Biochemist: The target is a hemerythrin-like domain-containing protein from a Rhodospirillaceae bacterium, and the sequence may be just one domain of it.
Target sequence: MASKIGFVEWQDSFELGYQPLDDSRRFLVESLNDLSRALGDGDYSEGGRLSLRFINAARRHFAREEDILEVIEFPGREDHKAHHGKLITIAKNLEKLCQDHPDPEDVNRGFLELMNMLLDDVIQGDQDFRDYLPRD
The binder is a nanobody of 118 residues, and this starting version is the first parent.
Starting binder sequence: QVQLQESGGGLVQPGGSLRLSCAASGSLLSDSSTGWYRQVPGKERELVATIFGLGITIFADSARGRFTISRGNAKNTVYLQMNNLKPEDTAVYYCWSFNIRLDYERTWGQGTQVTVSS

Folding the sequences together gives this model.
């Protein structure tokens, strides 16, 4: 049965204007959408694999972002780091929910929480440091 | 610290409409993600809708196509317009707000009851 969970379409308003971060932010959105498709098809084995893949991609992205925030001395960098940790925890919980007799309602709630956190942290929250980033 | 006040709940017949309001003080909702959760007794809270500072909206499947969410910046208020209400929409609706710059976790209102019954 096709997914009812939903997708995030990338918009120009999401852009920070700094391609190394925007490329990985776009990749995370695309990874979230791939996960949404698998969960909507009821393929929880693939959902678990894609959750892990998302976690690994998010860790790589956060490591890069946190290094940049340190160099540019962004005042809110510690709060961003803490929220990165929360996102990883939410994604790990979703991976776990995809294991061993998954309950579709629990999986859907977990995915919506991940989608909300990605939009809050990576898409909206990163706008706070846009003005500190290098410009061409 | 943001404080949230919900209003607009009540009793409505199936097929009817209600408009919930979430007025904020102490912080601007235009800088925040803001949304609505609902709770049926004995169940976990579930997302209904979220509006983000960038204007993105997301909806639970049960709400998509029937509900809309909007922000009135002049009144620092978020609205949930609920149309074509069904008995299954009966719940306590909680407004929440989250500003990633200021908050570690979401701030919640006290809730407003929505009852859809003949």
């Amino acid at each position: 049965m096709a997914s009812k969970i939903g997708f995030v379409e990338w918009q120009d308003s999401f852009e920070l204007g700094y391609q190394p971060l925007d490329d990985s932010r776009r990749f995370l959105v695309e990874s979230l959408n791939d996960l949404s498709r698998a969960l909507g098809d009821g393929d929880y084995s693939e959902g678990g694999r894609l959750s892990l893949r998302f976690i690994n991609a998010a860790r790589r992205h956060f490591a890069r972002e946190e290094d940049i925030l340190e160099v540019i001395e962004f005042p809110g960098r510690e709060d961003h780091k803490a929220h990165h940790g929360k996102l990883i925890t939410i994604a790990k919980n979703l991976e776990k929910l995809c294991q061993d007799h998954p309950d579709p309602e629990d999986v859907n709630r977990g995915f919506l929480e991940l989608m909300n956190m990605l939009l809050d942290d990576v898409i909206q929250g990163d706008q706070d440091f846009r003005d500190y980033l290098p410009r061409d | 610290q943001v404080q949230l006040q919900e209003s607009g709940g009540g009793l409505v017949q199936p097929g009817g409409s209600l408009r919930l309001s979430c007025a904020a003080s102490g912080s601007l909702l235009s800088d925040s993600s803001t949304g609505w959760y609902r709770q049926v007794p004995g169940k976990e809270r579930e997302l209904v809708a979220t509006i983000f500072g960038l204007g993105i909206t997301i909806f639970a499947d049960s709400a998509r196509g029937r509900f809309t969410i909007s922000r009135g910046n002049a009144k620092n208020t978020v609205y949930l317009q609920m149309n074509n209400l069904k008995p299954e929409d009966t719940a306590v609706y909680y407004c929440w707000s989250f500003n990633i710059r200021l908050d570690y976790e979401r701030t919640w209102g006290q809730g407003t009851q929505v009852t859809v019954s003949s």
Numbers run sequentially along each chain, not by an antibody scheme. Where does the nanobody sit?

Structural biologist: On a mostly helical surface, bordered by a loop around the target's Lys4 to Val8. The middle is greasy, with the target's Phe14, Leu112, Met115, Leu119 and Ile123. Around it lie acids, Glu113, Asp120, Asp121 and Asp128, plus His80 and His83. The binder's CDR2 covers the greasy part, while CDR3 reaches the histidines and several acids. Nothing here is measured: the structures and the effects on binding are all computed.

Biochemist: Start with CDR2. What does Phe52 to Val do?

Structural biologist: It ranks far worse, so the parent stays. Phe52 lies against the target's Asn116, Leu119 and Asp120. With Val, the model finds no placement it trusts, so there are no new contacts to compare. A likely reason is size: Val is much smaller and has no aromatic ring to cover that patch.

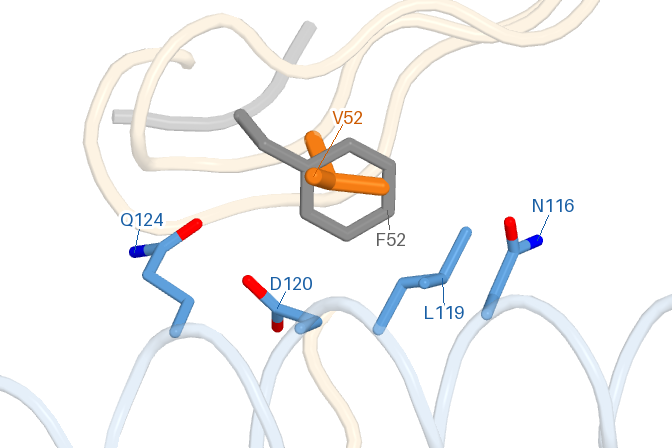
Phe52 to Val in close-up, with the old side chain in gray, the new one in orange and the target's Asn116, Leu119, Asp120 and Gln124 in blue. The close-ups each come from a single predicted structure, whose polar contacts are dashed; a bond that most other predictions lack is treated as absent in the text.

Biochemist: Now CDR1. Ser33 hydrogen-bonds to the target's Asp120. What about Ser33 to Asn?

Structural biologist: This design comes out far behind the parent in the prediction, and Ser33 is kept. Asn is also polar and could in principle hydrogen-bond to an acid, yet the model no longer docks the binder with confidence. Asn is bulkier than Ser, so crowding is a plausible cause, though the prediction doesn't show it.

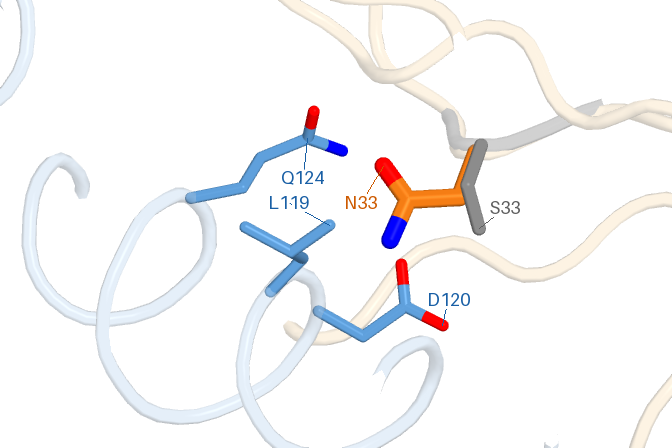
Ser33 to Asn, laid onto the earlier design's pose, near the target's Leu119, Asp120 and Gln124.

Biochemist: Back to position 52, then. Phe52 to Leu keeps more bulk than Val.

Structural biologist: It is expected to hurt binding badly, and the parent is unchanged. Again the contacts with the target's Asn116, Leu119 and Asp120 have no reliable replacement. Leu is greasy but not aromatic, which suggests that greasiness alone isn't enough here.

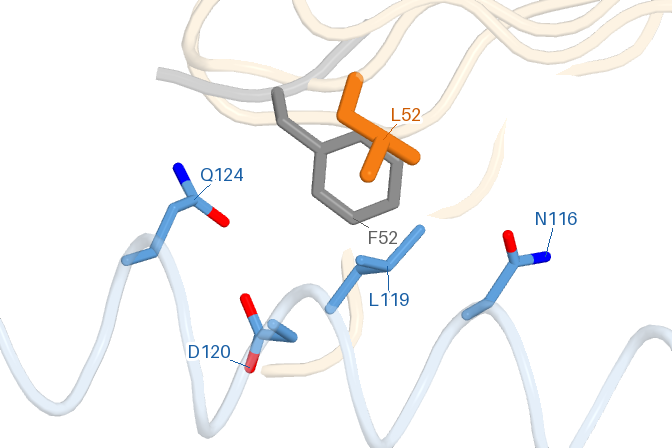
Phe52 to Leu, with the target's Asn116, Leu119, Asp120 and Gln124.

Biochemist: And Phe52 to Tyr, which keeps the ring and adds a hydroxyl?

Structural biologist: Far worse than the parent too, so Phe52 remains. The binding pose is again uncertain. Since the ring is retained, the added polar hydroxyl is the natural suspect; it may be poorly accommodated beside Leu119 of the target.

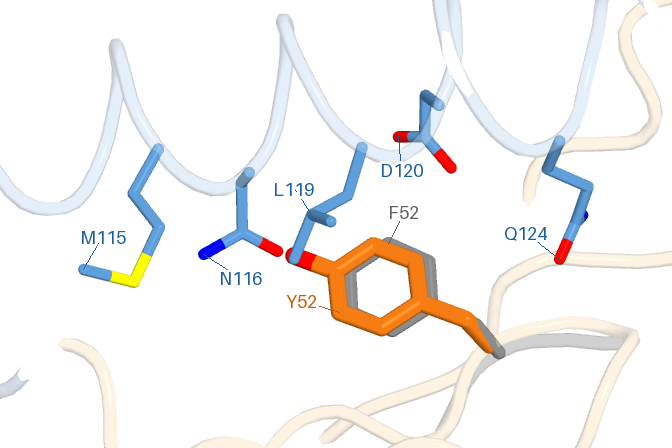
Phe52 to Tyr, laid onto the earlier design's pose, with the target's Met115, Asn116, Leu119, Asp120 and Gln124.

Biochemist: The next design has two edits: Leu54 to Ile in CDR2 and Arg106 to Asn in CDR3. Leu54 packs against the target's Ile123 and makes a backbone hydrogen bond to Gln124; Arg106 forms a salt bridge with Glu113.

Structural biologist: The pair ranks worse than the parent, and neither edit is carried forward. Neither new residue has a dependable position in the model. Asn has no charge, so it can't restore the salt bridge to Glu113, which may be part of the loss. How much is due to Ile54 can't be told from this pair.

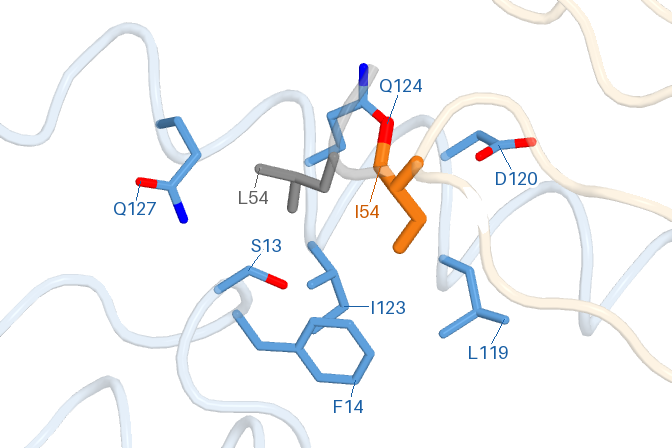
Leu54 to Ile, with the target's Ser13, Phe14, Leu119, Asp120, Ile123, Gln124 and Gln127.

Biochemist: In CDR3, Ile100 packs on the target's His83 and Asp121, and its backbone hydrogen-bonds to His83. What about Ile100 to Met?

Structural biologist: It comes out far ahead in the prediction and becomes the new parent. Met100 still packs on His83 and Asp121 and now also on His80. Two backbone hydrogen bonds to His83 disappear, from position 100 and from Asp103, so the gain isn't a matter of counting polar contacts. Met's longer, more flexible side chain probably helps it cover both histidines.

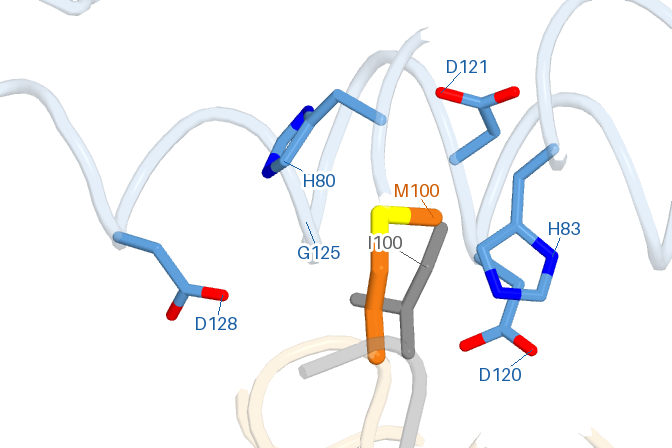
Ile100 to Met, with the target's His80, His83, Asp120, Asp121, Gly125 and Asp128.

Biochemist: With Met100 in place, another pair: Phe52 to Ile, and Asp103 to Glu in CDR3. Asp103 now only grazes His83.

Structural biologist: Together they rank far worse, and the parent keeps Phe52 and Asp103. The model gives neither replacement a credible position. Ile, like Val and Leu, lacks the aromatic ring, which fits the earlier losses at position 52. The effect of Glu103 can't be separated out.

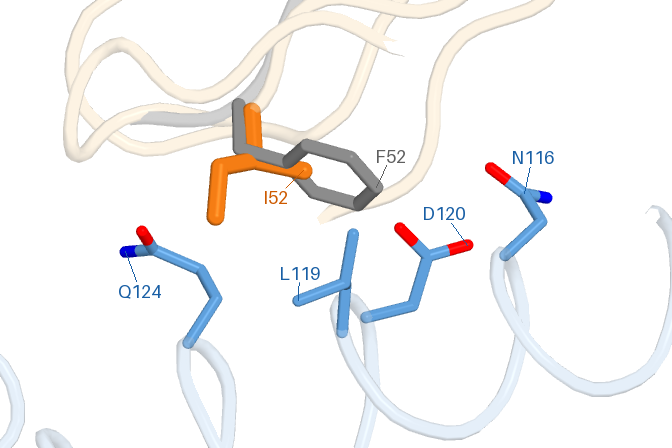
Phe52 to Ile, with the target's Asn116, Leu119, Asp120 and Gln124.

Biochemist: Another pair, both in CDR2: Gly53 to Ser and Ile56 to Val. Gly53 makes a backbone hydrogen bond to the target's Gln124, and Ile56 packs on Phe14 and Leu119.

Structural biologist: This design ranks better, and both edits go into the parent. Ser53 keeps the backbone bond and adds a side-chain hydrogen bond and packing, all with Gln124. Val56 holds the same two greasy neighbors as Ile56 did. Phe52 gains contact with Gln124, while Leu54 loses its backbone bond there. Ser's hydroxyl may contribute, but the two edits are never tested apart.

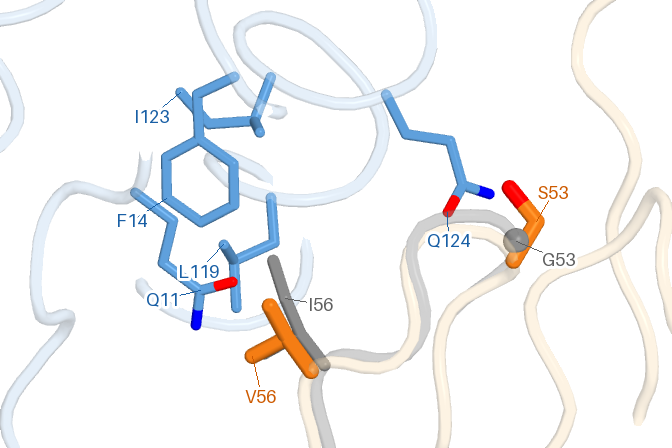
Gly53 to Ser and Ile56 to Val, with the target's Gln11, Phe14, Leu119, Ile123 and Gln124.

Biochemist: Leu54 now packs on the target's Phe14 and Ile123. Would a ring do there, as in Leu54 to Phe?

Structural biologist: It is expected to hurt a great deal, so Leu54 stays. The model loses its confident docking. Phe is greasy like Leu but bulkier, so the likeliest problem is room, not polarity.

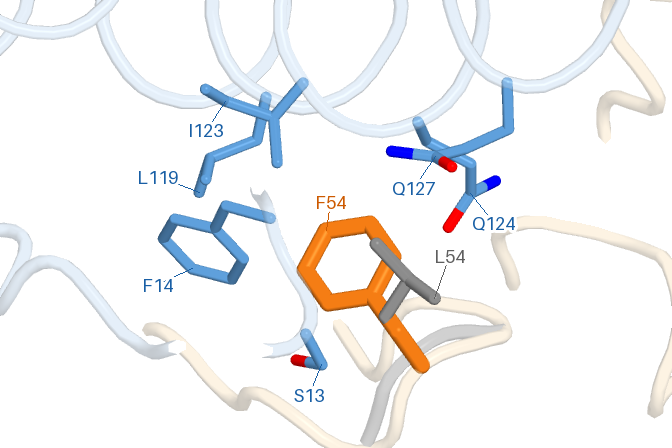
Leu54 to Phe, laid onto the earlier design's pose, with the target's Ser13, Phe14, Leu119, Ile123, Gln124 and Gln127.

Biochemist: Arg106 gets an edit of its own this time: Arg106 to Tyr.

Structural biologist: Far worse, and the parent keeps Arg106. Its salt bridge with the target's Glu113 has no counterpart, because Tyr carries no positive charge at ordinary pH. That is a reasonable explanation, although no trusted pose is available to confirm it.

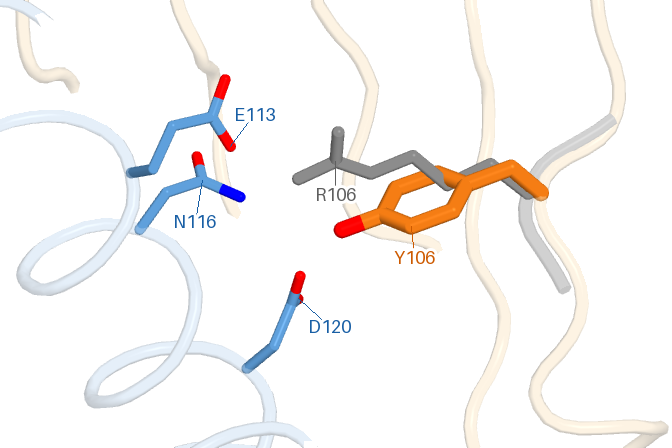
Arg106 to Tyr, laid onto the earlier design's pose, with the target's Glu113, Asn116 and Asp120.

Biochemist: Next, Phe59 to Lys in CDR2 along with Met100 to Leu in CDR3. Phe59 sits at the edge, lightly touching the target's Ile5 and Leu112.

Structural biologist: The pair falls far behind the parent in the prediction, and both edits are dropped. Neither side chain is placed reliably. Lys59 would put a charge near two greasy residues, and Leu100 is less extended than Met, so either could be to blame.

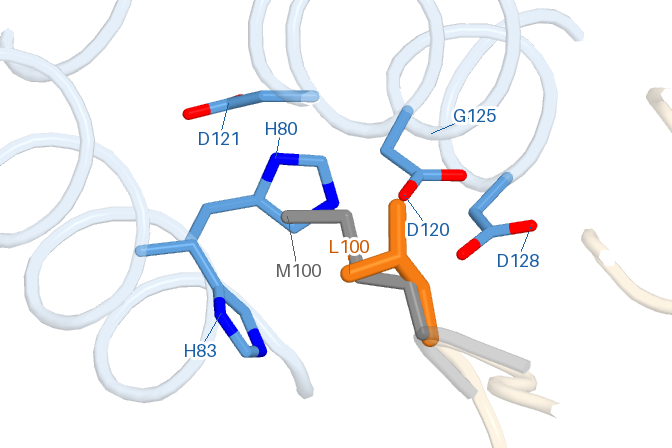
Met100 to Leu, laid onto the earlier design's pose, with the target's His80, His83, Asp120, Asp121, Gly125 and Asp128.

Biochemist: Ile58 in CDR2 packs on the target's Leu112, Met115 and Asn116. What about Ile58 to Glu?

Structural biologist: It ranks far worse, and Ile58 is retained. The pose becomes unreliable. The inference is fairly simple: a negative charge is a poor match for Leu112 and Met115.

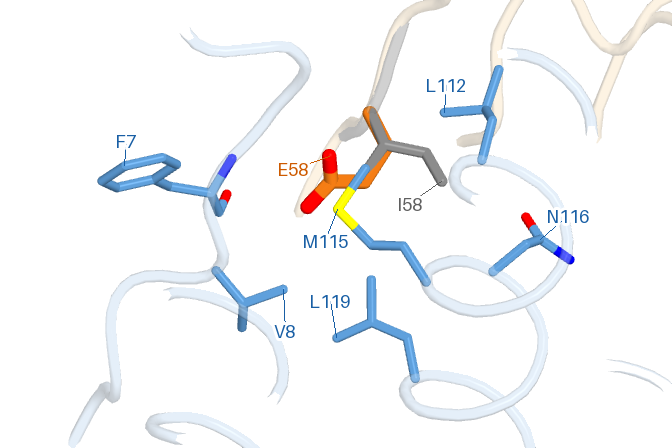
Ile58 to Glu, laid onto the earlier design's pose, with the target's Phe7, Val8, Leu112, Met115, Asn116 and Leu119.

Biochemist: And Ile58 to Leu, at the same spot?

Structural biologist: That one comes out ahead, and Leu58 joins the parent. It touches the same three target residues as Ile58. The changes are nearby: Phe52 and Val56 gain contact with Ile123, and Leu54 with Ser13, while Ser53 loses both hydrogen bonds to Gln124 and Phe52 its contact there. Leu's different branching may let the loop settle more snugly on the greasy patch, but the contacts don't prove it.

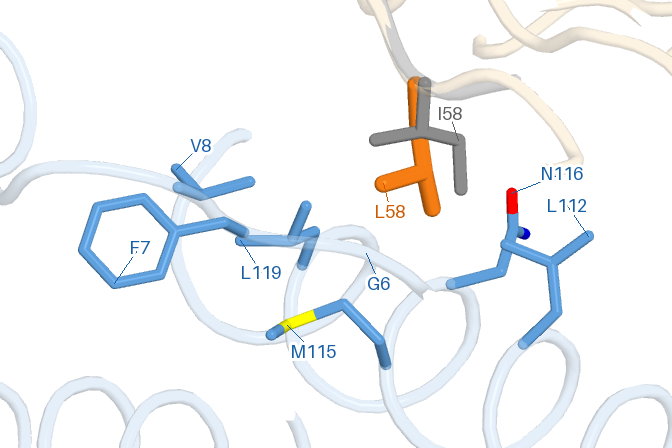
Ile58 to Leu, with the target's Gly6, Phe7, Val8, Leu112, Met115, Asn116 and Leu119.

Biochemist: Thr50, also in CDR2, hydrogen-bonds to the target's Asn116 and packs on it. What does Thr50 to Gln do?

Structural biologist: The prediction puts it far behind, so Thr50 stays. Gln can hydrogen-bond as well, but the model finds no firm arrangement for it. Its greater length is the probable difficulty.

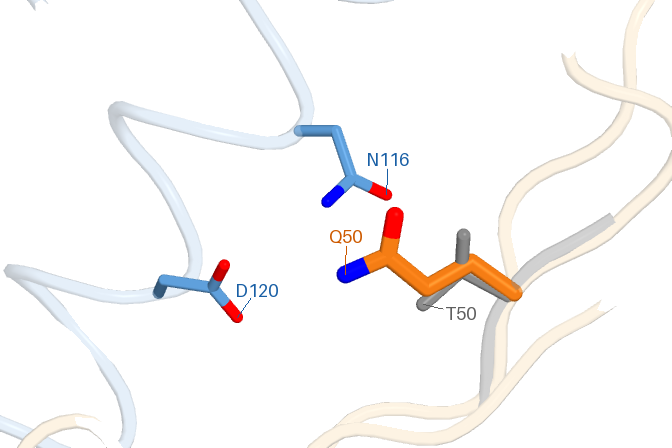
Thr50 to Gln, laid onto the earlier design's pose, with the target's Asn116 and Asp120.

Biochemist: One more pair: Ser32 to Arg in CDR1 and Met100 to Ile in CDR3. Ser32 just brushes the target's Gln124. Met100 now packs on His80, His83 and Gly125, with a backbone hydrogen bond to Gln124.

Structural biologist: It ranks far worse, and neither edit is kept. Here the new contacts can be read. Arg32 only skims Asp120, despite the opposite charges. Ile100 leaves both histidines for Met117 and Asp121, with a backbone hydrogen bond to Lys86, and Phe98 loses its own backbone bond to Gln124. Asp61 gains contact with Lys4, which evidently doesn't compensate. Losing Met's reach over the histidines fits the result, but Arg32 may share the blame.

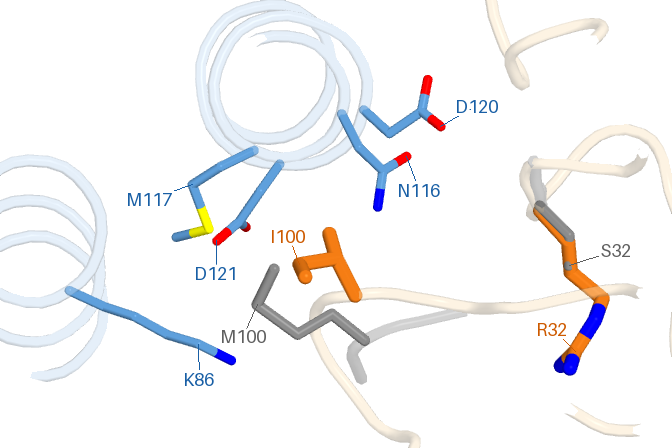
Met100 to Ile and Ser32 to Arg, with the old binder laid onto the new pose, near the target's Lys86, Asn116, Met117, Asp120 and Asp121.

Biochemist: So which design ends up best?

Structural biologist: The one carrying Ile100 to Met, Gly53 to Ser, Ile56 to Val and Ile58 to Leu. It ranks far better than the start, with a confidently predicted interface.
Final binder sequence: QVQLQESGGGLVQPGGSLRLSCAASGSLLSDSSTGWYRQVPGKERELVATIFSLGVTLFADSARGRFTISRGNAKNTVYLQMNNLKPEDTAVYYCWSFNMRLDYERTWGQGTQVTVSS

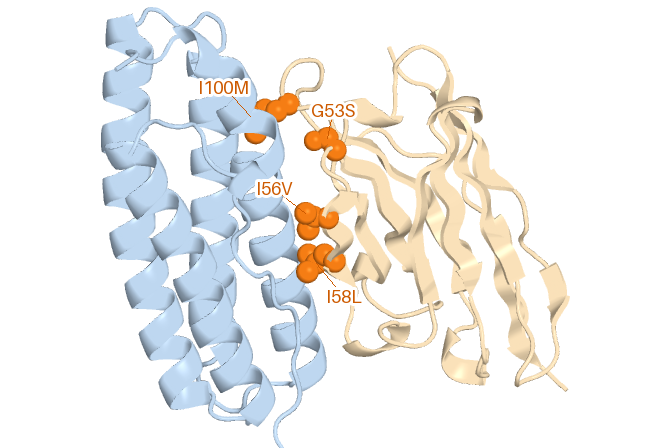
The whole final complex, with the target in pale blue, the binder in pale orange and the side chains that differ from the start as orange spheres.

Biochemist: What does this target want from a binder?

Structural biologist: The predictions favor a greasy CDR2 with closely fitted shapes. Position 52 wants Phe: Val, Leu and Tyr each fail alone, and Ile fails alongside another edit. Position 54 favors Leu over the bulkier Phe; Ile there is tested only in a pair. Position 58 wants an uncharged, greasy side chain, Leu ahead of Ile. Val56 and Ser53 help as a pair, but their separate shares are unknown, and Ser53's hydrogen bonds to Gln124 don't last into the final design.

Around that core, small polar residues suit positions 33 and 50, where Ser and Thr face Asp120 and Asn116; the longer Asn and Gln are expected to hurt. In CDR3, Met100 suits the histidine patch. Going back to Ile, or on to Leu, loses ground, though each comes with a second edit. Arg106 should keep its positive charge opposite Glu113. Arg101 makes a similar salt bridge with Asp128, but no edit tests it.

What to avoid, by these predictions, is charge against the greasy patch, extra bulk where the fit is close, and the loss of the positive charge facing Glu113.